A proline at the end of a helix marked the site on this target, an antibiotic biosynthesis monooxygenase from Paludibaculum. The starting binder, a nanobody, surrounded that ring and reached along the helix and into the loop beyond. None of these binders was made or tested: all structures and outcomes were computed.

Target sequence: MIAQPGKEEMVRQELLSLIEPTRAEAGNVDYFLHESIESPGHFLFYENWVSEEALAEHAQTPYLQRLGSLVPVMLTGAPRLFKLRRLA

Starting nanobody: QVQLQESGGGLVQAGGSLRLSCAASAAISSFRFIGWYRQAPGKERAAAAAAYKDGSTYAADSVKGRFTISRDNAKNTVYLQMNSLKPEDTAVYYCAAGDRKSLLGVYWGQGTQVTVSS

Predicted starting complex, target first:
């Protein structure tokens, strides 16, 4: 996720607001927000979920739906999702 | 599964106008947003304008006052009226729709080239 120029703090606060409600979801295992040291305003979530169904339920929460409507306003491009398998 | 089909791009002289159309295969009211992103050579794709279910709209500062987004729900079509075009508006324009069912997913059209010559 990349904030539009001048909106970095707004984006940071919007993403931080997801932490507590997300970690309270029964299906959430890990939920960590990172900001790039070299490129302030570039953000990344590292997440683990018990199932794809749990992730789908997360996507339907009011706070994720709200974040989704803010994508054109506060981000450059669109968020990218990578599904990963842990190797180590 | 959702298809977005753009039309209306082309070559136009600076100061001219174009209207882009995007036909959606699903009701446009079912999206978080529907609108237009653009990608100039060497740059990241960024939103130019978007329309929301409640009738509100967004336009990037670089196009405010020149671009107007509108929609026809009966035709499942969104339009971008582009006036007072500048060479800086040269880009591939993508119809984009925010998917309500996936995690922040965006559906994309194939893109239509808009070229503004001096």
């Amino acid at each position: 996720m990349i904030a539009q120029p001048g909106k970095e703090e707004m984006v940071r606060q919007e993403l931080l607001s997801l932490i507590e409600p997300t970690r309270a979801e029964a299906g959430n295992v890990d939920y960590f927000l990172h900001e790039s040291i070299e490129s302030p305003g570039h953000f990344l979530f590292y997440e683990n979920w018990v199932s794809e169904e749990a992730l789908a339920e997360h996507a339907q929460t009011p706070y994720l739906q709200r974040l989704g409507s803010l994508v054109p306003v506060m981000l450059t491009g669109a968020p990218r999702l990578f599904k990963l398998r842990r190797l180590a | 599964q959702v298809q977005l089909q753009e039309s209306g791009g082309g070559l136009v002289q600076a100061g001219g106008s174009l209207r882009l159309s995007c036909a959606a295969s699903a009701a446009i009211s079912s999206f978080r947003f529907i609108g237009w992103y653009r990608q100039a050579p060497g740059k990241e794709r960024a939103a130019a304008a978007a329309a929301y279910k409640d009738g509100s709209t967004y336009a990037a500062d670089s196009v405010k006052g020149r671009f107007t987004i509108s929609r026809d729900n009966a035709k499942n079509t969104v339009y971008l009226q582009m006036n007072s075009l500048k060479p800086e508006d040269t880009a591939v324009y993508y119809c984009a729709a925010g998917d309500r069912k996936s995690l922040l997913g965006v559906y994309w059209g194939q893109g239509t080239q808009v070229t503004v010559s001096s």

Numbering runs sequentially along each chain, without an antibody scheme. The proline, target P72, lay against binder F33, A47, A50 and Y58. Each variant was built on and compared with the reference, meaning the best design up to that point.

## Variant 1: R100H

With R100H in place, the binder was predicted to underperform the starting design. In CDR3, R100 had hydrogen-bonded through its backbone to target Q60 and Q65. Histidine has the same backbone groups, but the variant could not be placed reliably on the target, so the cause remained unclear. R100 stayed.

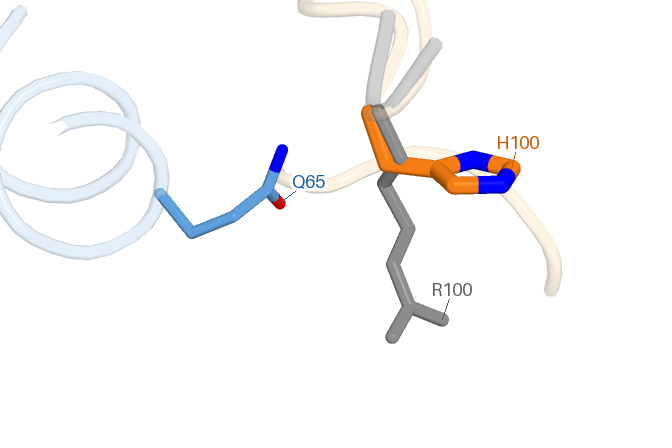
R100H beside target Q65, with the old side chain gray, the new one orange and target residues blue. In every panel, a dashed line is a polar contact in that particular model; the text follows the consensus of the predictions, so the two can differ.

## Variant 2: L104S

The predicted effect of L104S on binding was negative. L104, in CDR3, had rested against a hydrophobic patch formed by target L64, L67 and P79. No dependable structure emerged, but serine is small and polar and probably could not cover that surface. Leucine was kept.

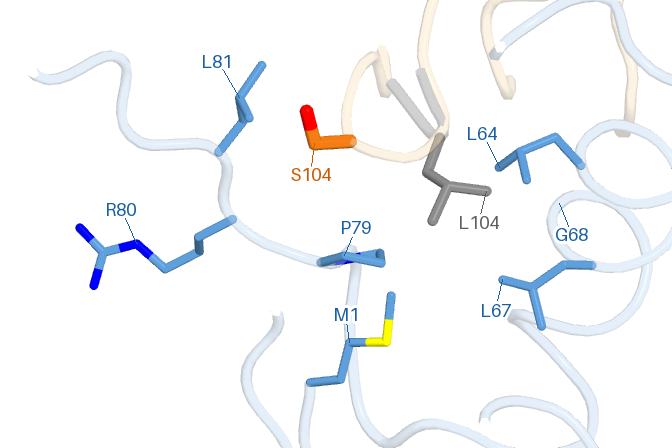
L104S among target M1, L64, L67, G68, P79, R80 and L81.

## Variant 3: Y52N

In the computational screen, Y52N was predicted to weaken binding. The CDR2 tyrosine had leaned on target S69 and hydrogen-bonded to its backbone. Asparagine is shorter and lacks a broad ring, so it may have lost that packing, although its position was uncertain. The reference was unchanged.

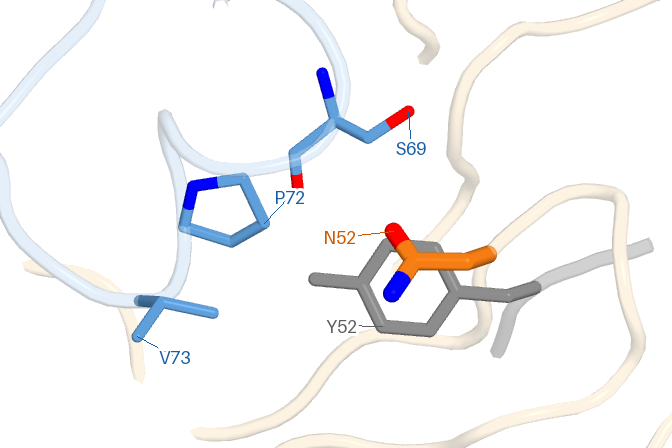
Y52N near target S69, P72 and V73.

## Variant 4: L104Q

Carrying L104Q, the modelled binder fell behind the reference, and the mutation was dropped. Its placement was again too uncertain to interpret. Glutamine is closer to leucine in size than serine is, which suggested that polarity also mattered beside target L64, L67 and P79.

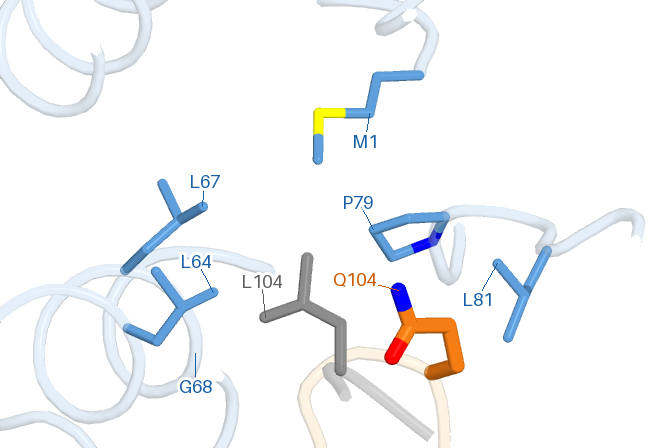
L104Q among target M1, L64, L67, G68, P79 and L81.

## Variant 5: F33W

The computed effect of F33W on binding was positive. The CDR1 phenylalanine had touched target P72. Tryptophan kept that contact, extended to V71 and hydrogen-bonded to the backbone of G68. Its larger ring system carries an NH that phenylalanine lacks, which probably suited a spot where nonpolar side chains lay beside accessible backbone.

Elsewhere, binder framework residue Y37 gained hydrogen bonds to the backbone of target V71 and L75 and a contact with T76, while binder R45 lost its backbone bond to target G77. These shifts may also have contributed. The variant became the reference.

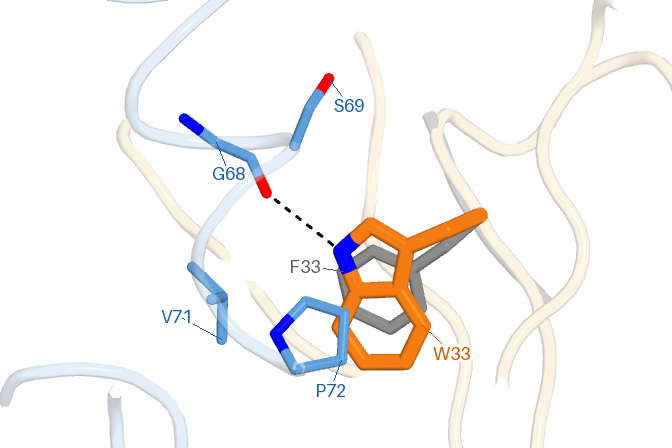
F33W beside target G68, S69, V71 and P72.

## Variant 6: Y52R

Y52R was predicted to weaken binding relative to the new reference. Where tyrosine had supplied packing and a hydrogen bond at target S69, arginine only grazed S69 and V73. A flexible, charged chain was apparently a poor substitute for a flat ring, and Y52 remained.

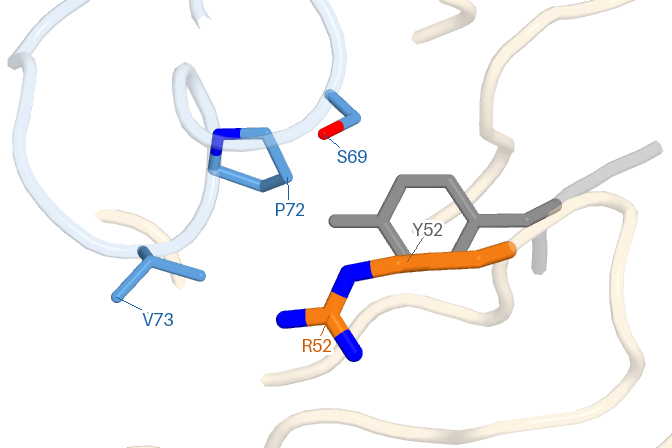
Y52R near target S69, P72 and V73.

## Variant 7: L104F

With L104F, the binder was expected to underperform the reference. Leucine by now contacted target L67 and P79, and phenylalanine added M1, L64 and G68. However, the hydrogen bonds from binder W33 to target G68 and from the binder K101 backbone to target Q60 disappeared. The bulkier ring may have gained its contacts by displacing its neighbours, and it was not kept.

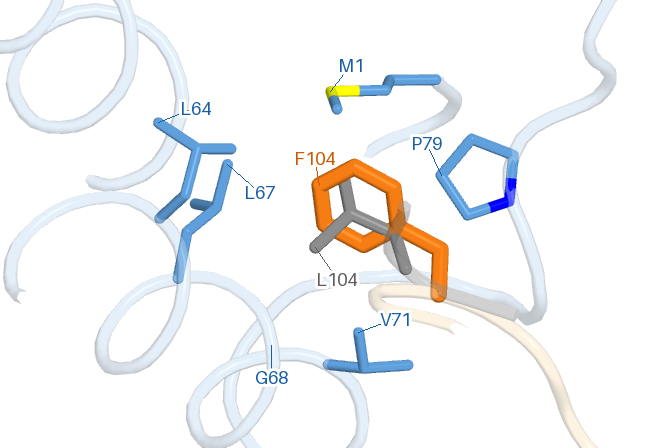
L104F among target M1, L64, L67, G68, V71 and P79.

## Variant 8: Y52F

The modelled effect of Y52F on binding was neutral. Removing the hydroxyl removed the hydrogen bond to target S69, but the ring still lay against S69 and also met P72. Taken with the asparagine and arginine results, this suggested that the ring mattered more than the bond. The reference kept tyrosine.

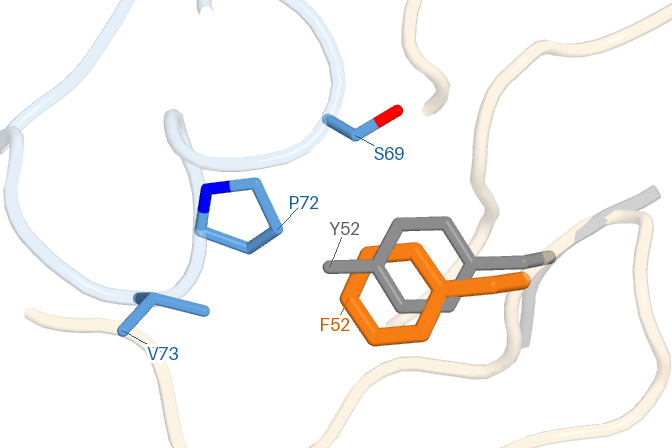
Y52F near target S69, P72 and V73.

## Variant 9: S102D

The screen predicted weaker binding for S102D. The CDR3 serine had only brushed target A59, and aspartate made no lasting contact. Neighbouring binder K101 lost its backbone hydrogen bond to target Q60, so the cost may have come indirectly, through the shape of this loop. Serine stayed.

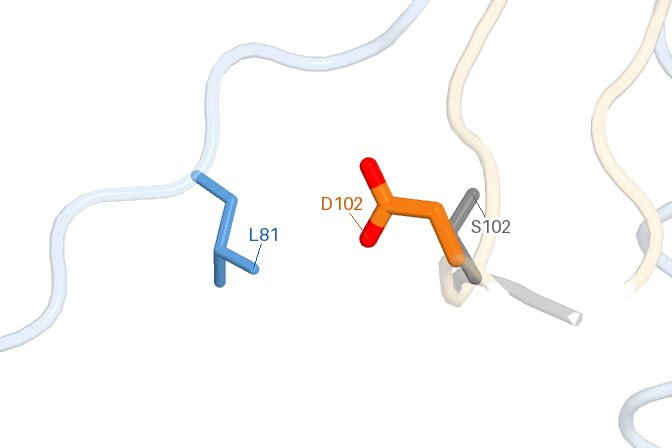
S102D with target L81.

## Variant 10: R32K

With R32K in place, the binder roughly matched the reference in predicted binding. In CDR1, arginine had lain against target Q65, G68 and S69. Lysine hydrogen-bonded to Q65 and still touched the others, so one long, positive side chain seemed able to replace another in this setting. The mutation was not carried forward.

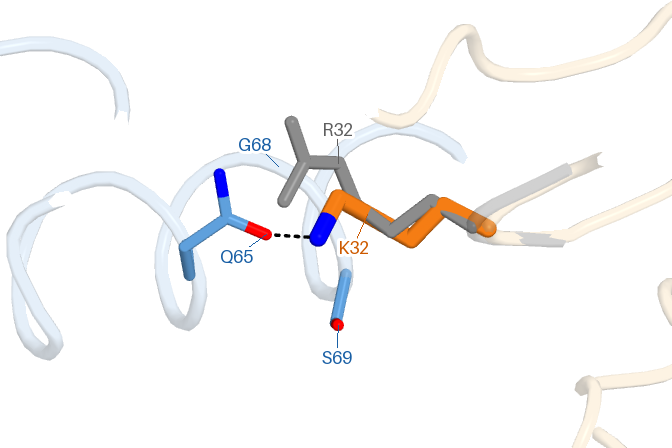
R32K beside target Q65, G68 and S69.

## Variant 11: S102R

The predicted effect of S102R was neutral. Serine's faint contact with target A59 was lost, and arginine found no stable partner on the target. A side chain facing solvent could explain why so large a change mattered so little. The reference stood.

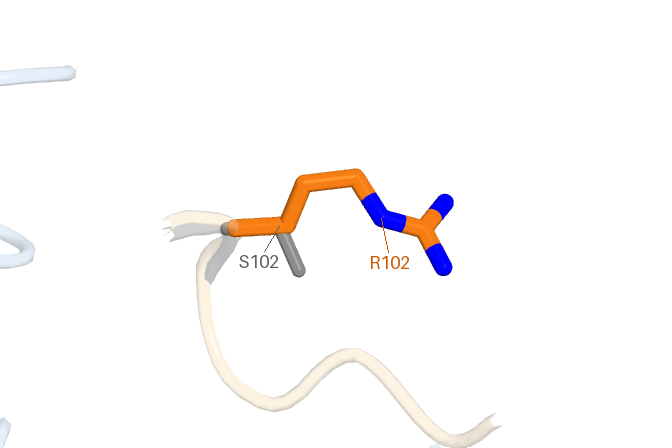
S102R, with no target residue close enough to be drawn.

## Variant 12: L103P

In the screen, L103P was predicted to strengthen binding greatly. At this CDR3 position, proline touched target A59 and L64 just as leucine had, so the contacts did not explain the gain. Proline's ring restricts the backbone and may have held the loop in a shape suited to the helix. This variant, F33W+L103P, became the reference.

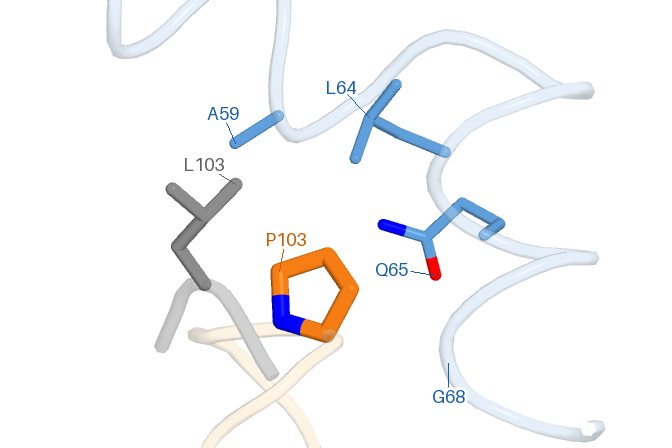
L103P near target A59, L64, Q65 and G68, with the old binder laid onto the new pose.

## Variant 13: K101Y

With K101Y added, the modelled binder performed about as well as the reference. Both residues hydrogen-bonded to target Q60 through the CDR3 backbone, which probably made the side chain's identity unimportant. Lysine was retained.

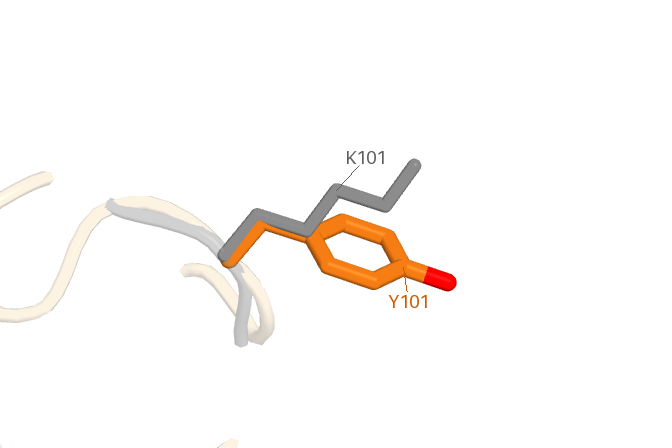
K101Y, with no target residue near enough to appear.

## Variant 14: R32K

On the reference containing P103, the computed effect of R32K was negative. Arginine and lysine each hydrogen-bonded to target Q65 and touched G68, leaving the difference unexplained. The earlier neutral result had not transferred to the new background, and R32 stayed.

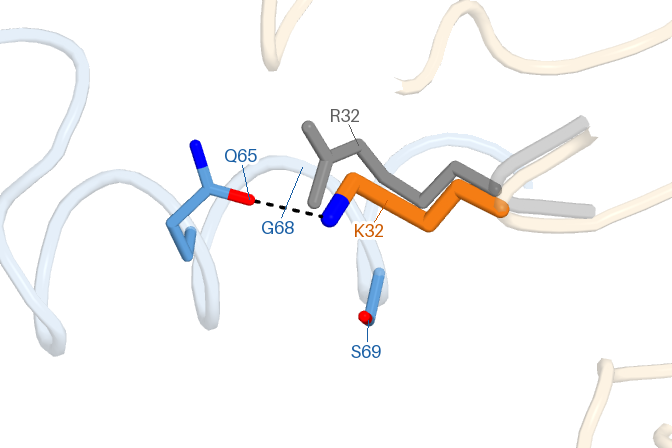
R32K with target Q65, G68 and S69.

## Variant 15: V106E

V106E was predicted to weaken binding severely. The CDR3 valine had sat against target A78. Glutamate touched G77 and A78 and hydrogen-bonded to the A78 backbone, but binder Y37 lost contact with target P72, as did binder W108 with target G77. The lost packing and the cost of partly burying a charge probably outweighed the new bond. Valine was kept.

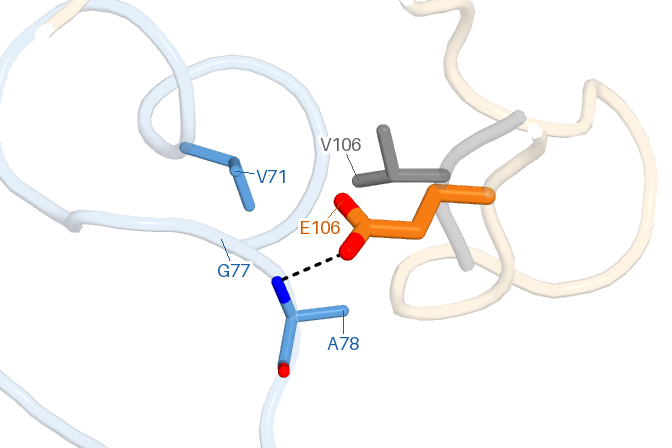
V106E beside target V71, G77 and A78.

## Variant 16: S102D

With S102D next to P103, the binder was predicted to match the reference. Neither serine nor aspartate held a contact with the target, and this time binder K101 kept its bond to target Q60. The proline may have made the loop less sensitive to aspartate. With no gain, the mutation was left out.

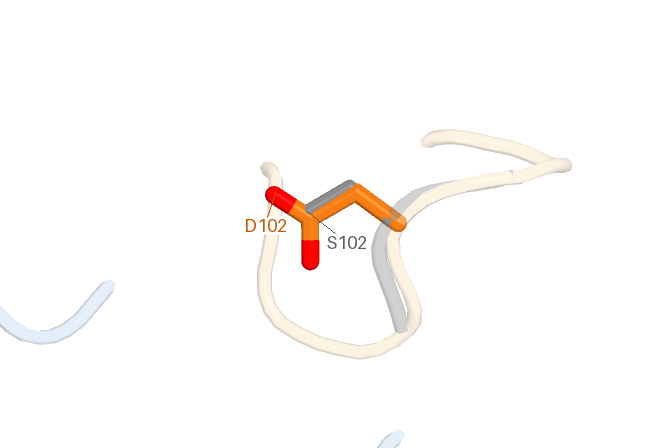
S102D, with no target residue within drawing range.

## Variant 17: G98L

The predicted effect of G98L on binding was strongly negative. This CDR3 glycine had made no persistent target contact. Leucine reached target G68, but packing was lost between binder R32 and target G68, binder Y37 and target P72, and binder P103 and target L64. The added side chain probably wedged the surfaces apart, and glycine remained.

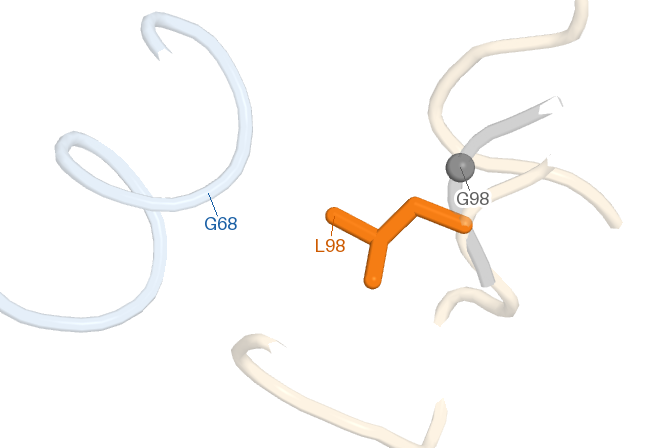
G98L beside target G68.

## The final design

The best design was F33W+L103P, predicted to bind far better than the starting nanobody. Confidence in its modelled interface was moderate.

Final sequence: QVQLQESGGGLVQAGGSLRLSCAASAAISSFRWIGWYRQAPGKERAAAAAAYKDGSTYAADSVKGRFTISRDNAKNTVYLQMNSLKPEDTAVYYCAAGDRKSPLGVYWGQGTQVTVSS

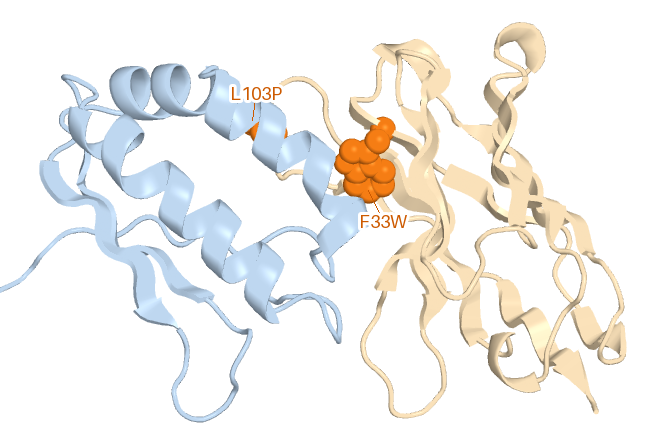
The whole final complex, with the target pale blue, the binder pale orange and the side chains from F33W+L103P as orange spheres.

The predictions favored aromatic side chains around target S69 to V73: tryptophan at binder position 33 for both packing and a hydrogen bond to the target backbone, and tyrosine or phenylalanine at 52. Binder Y37 and Y58 also contacted this region, though neither was varied. In CDR3, they favored proline at 103 against target A59 and L64, leucine at 104 against target L67 and P79, and valine at 106 against target A78. Arginine was the safer choice at binder position 32, facing target Q65, while the mutations tried at 101 and 102 brought no gain.

The models disfavored polar or bulkier residues at binder position 104, loss of the ring at 52, histidine at 100 and, most strongly, glutamate at 106 and leucine in place of G98. Added contacts were a poor guide by themselves, because several mutations that touched more of the target disturbed the surrounding interface and were predicted to weaken binding.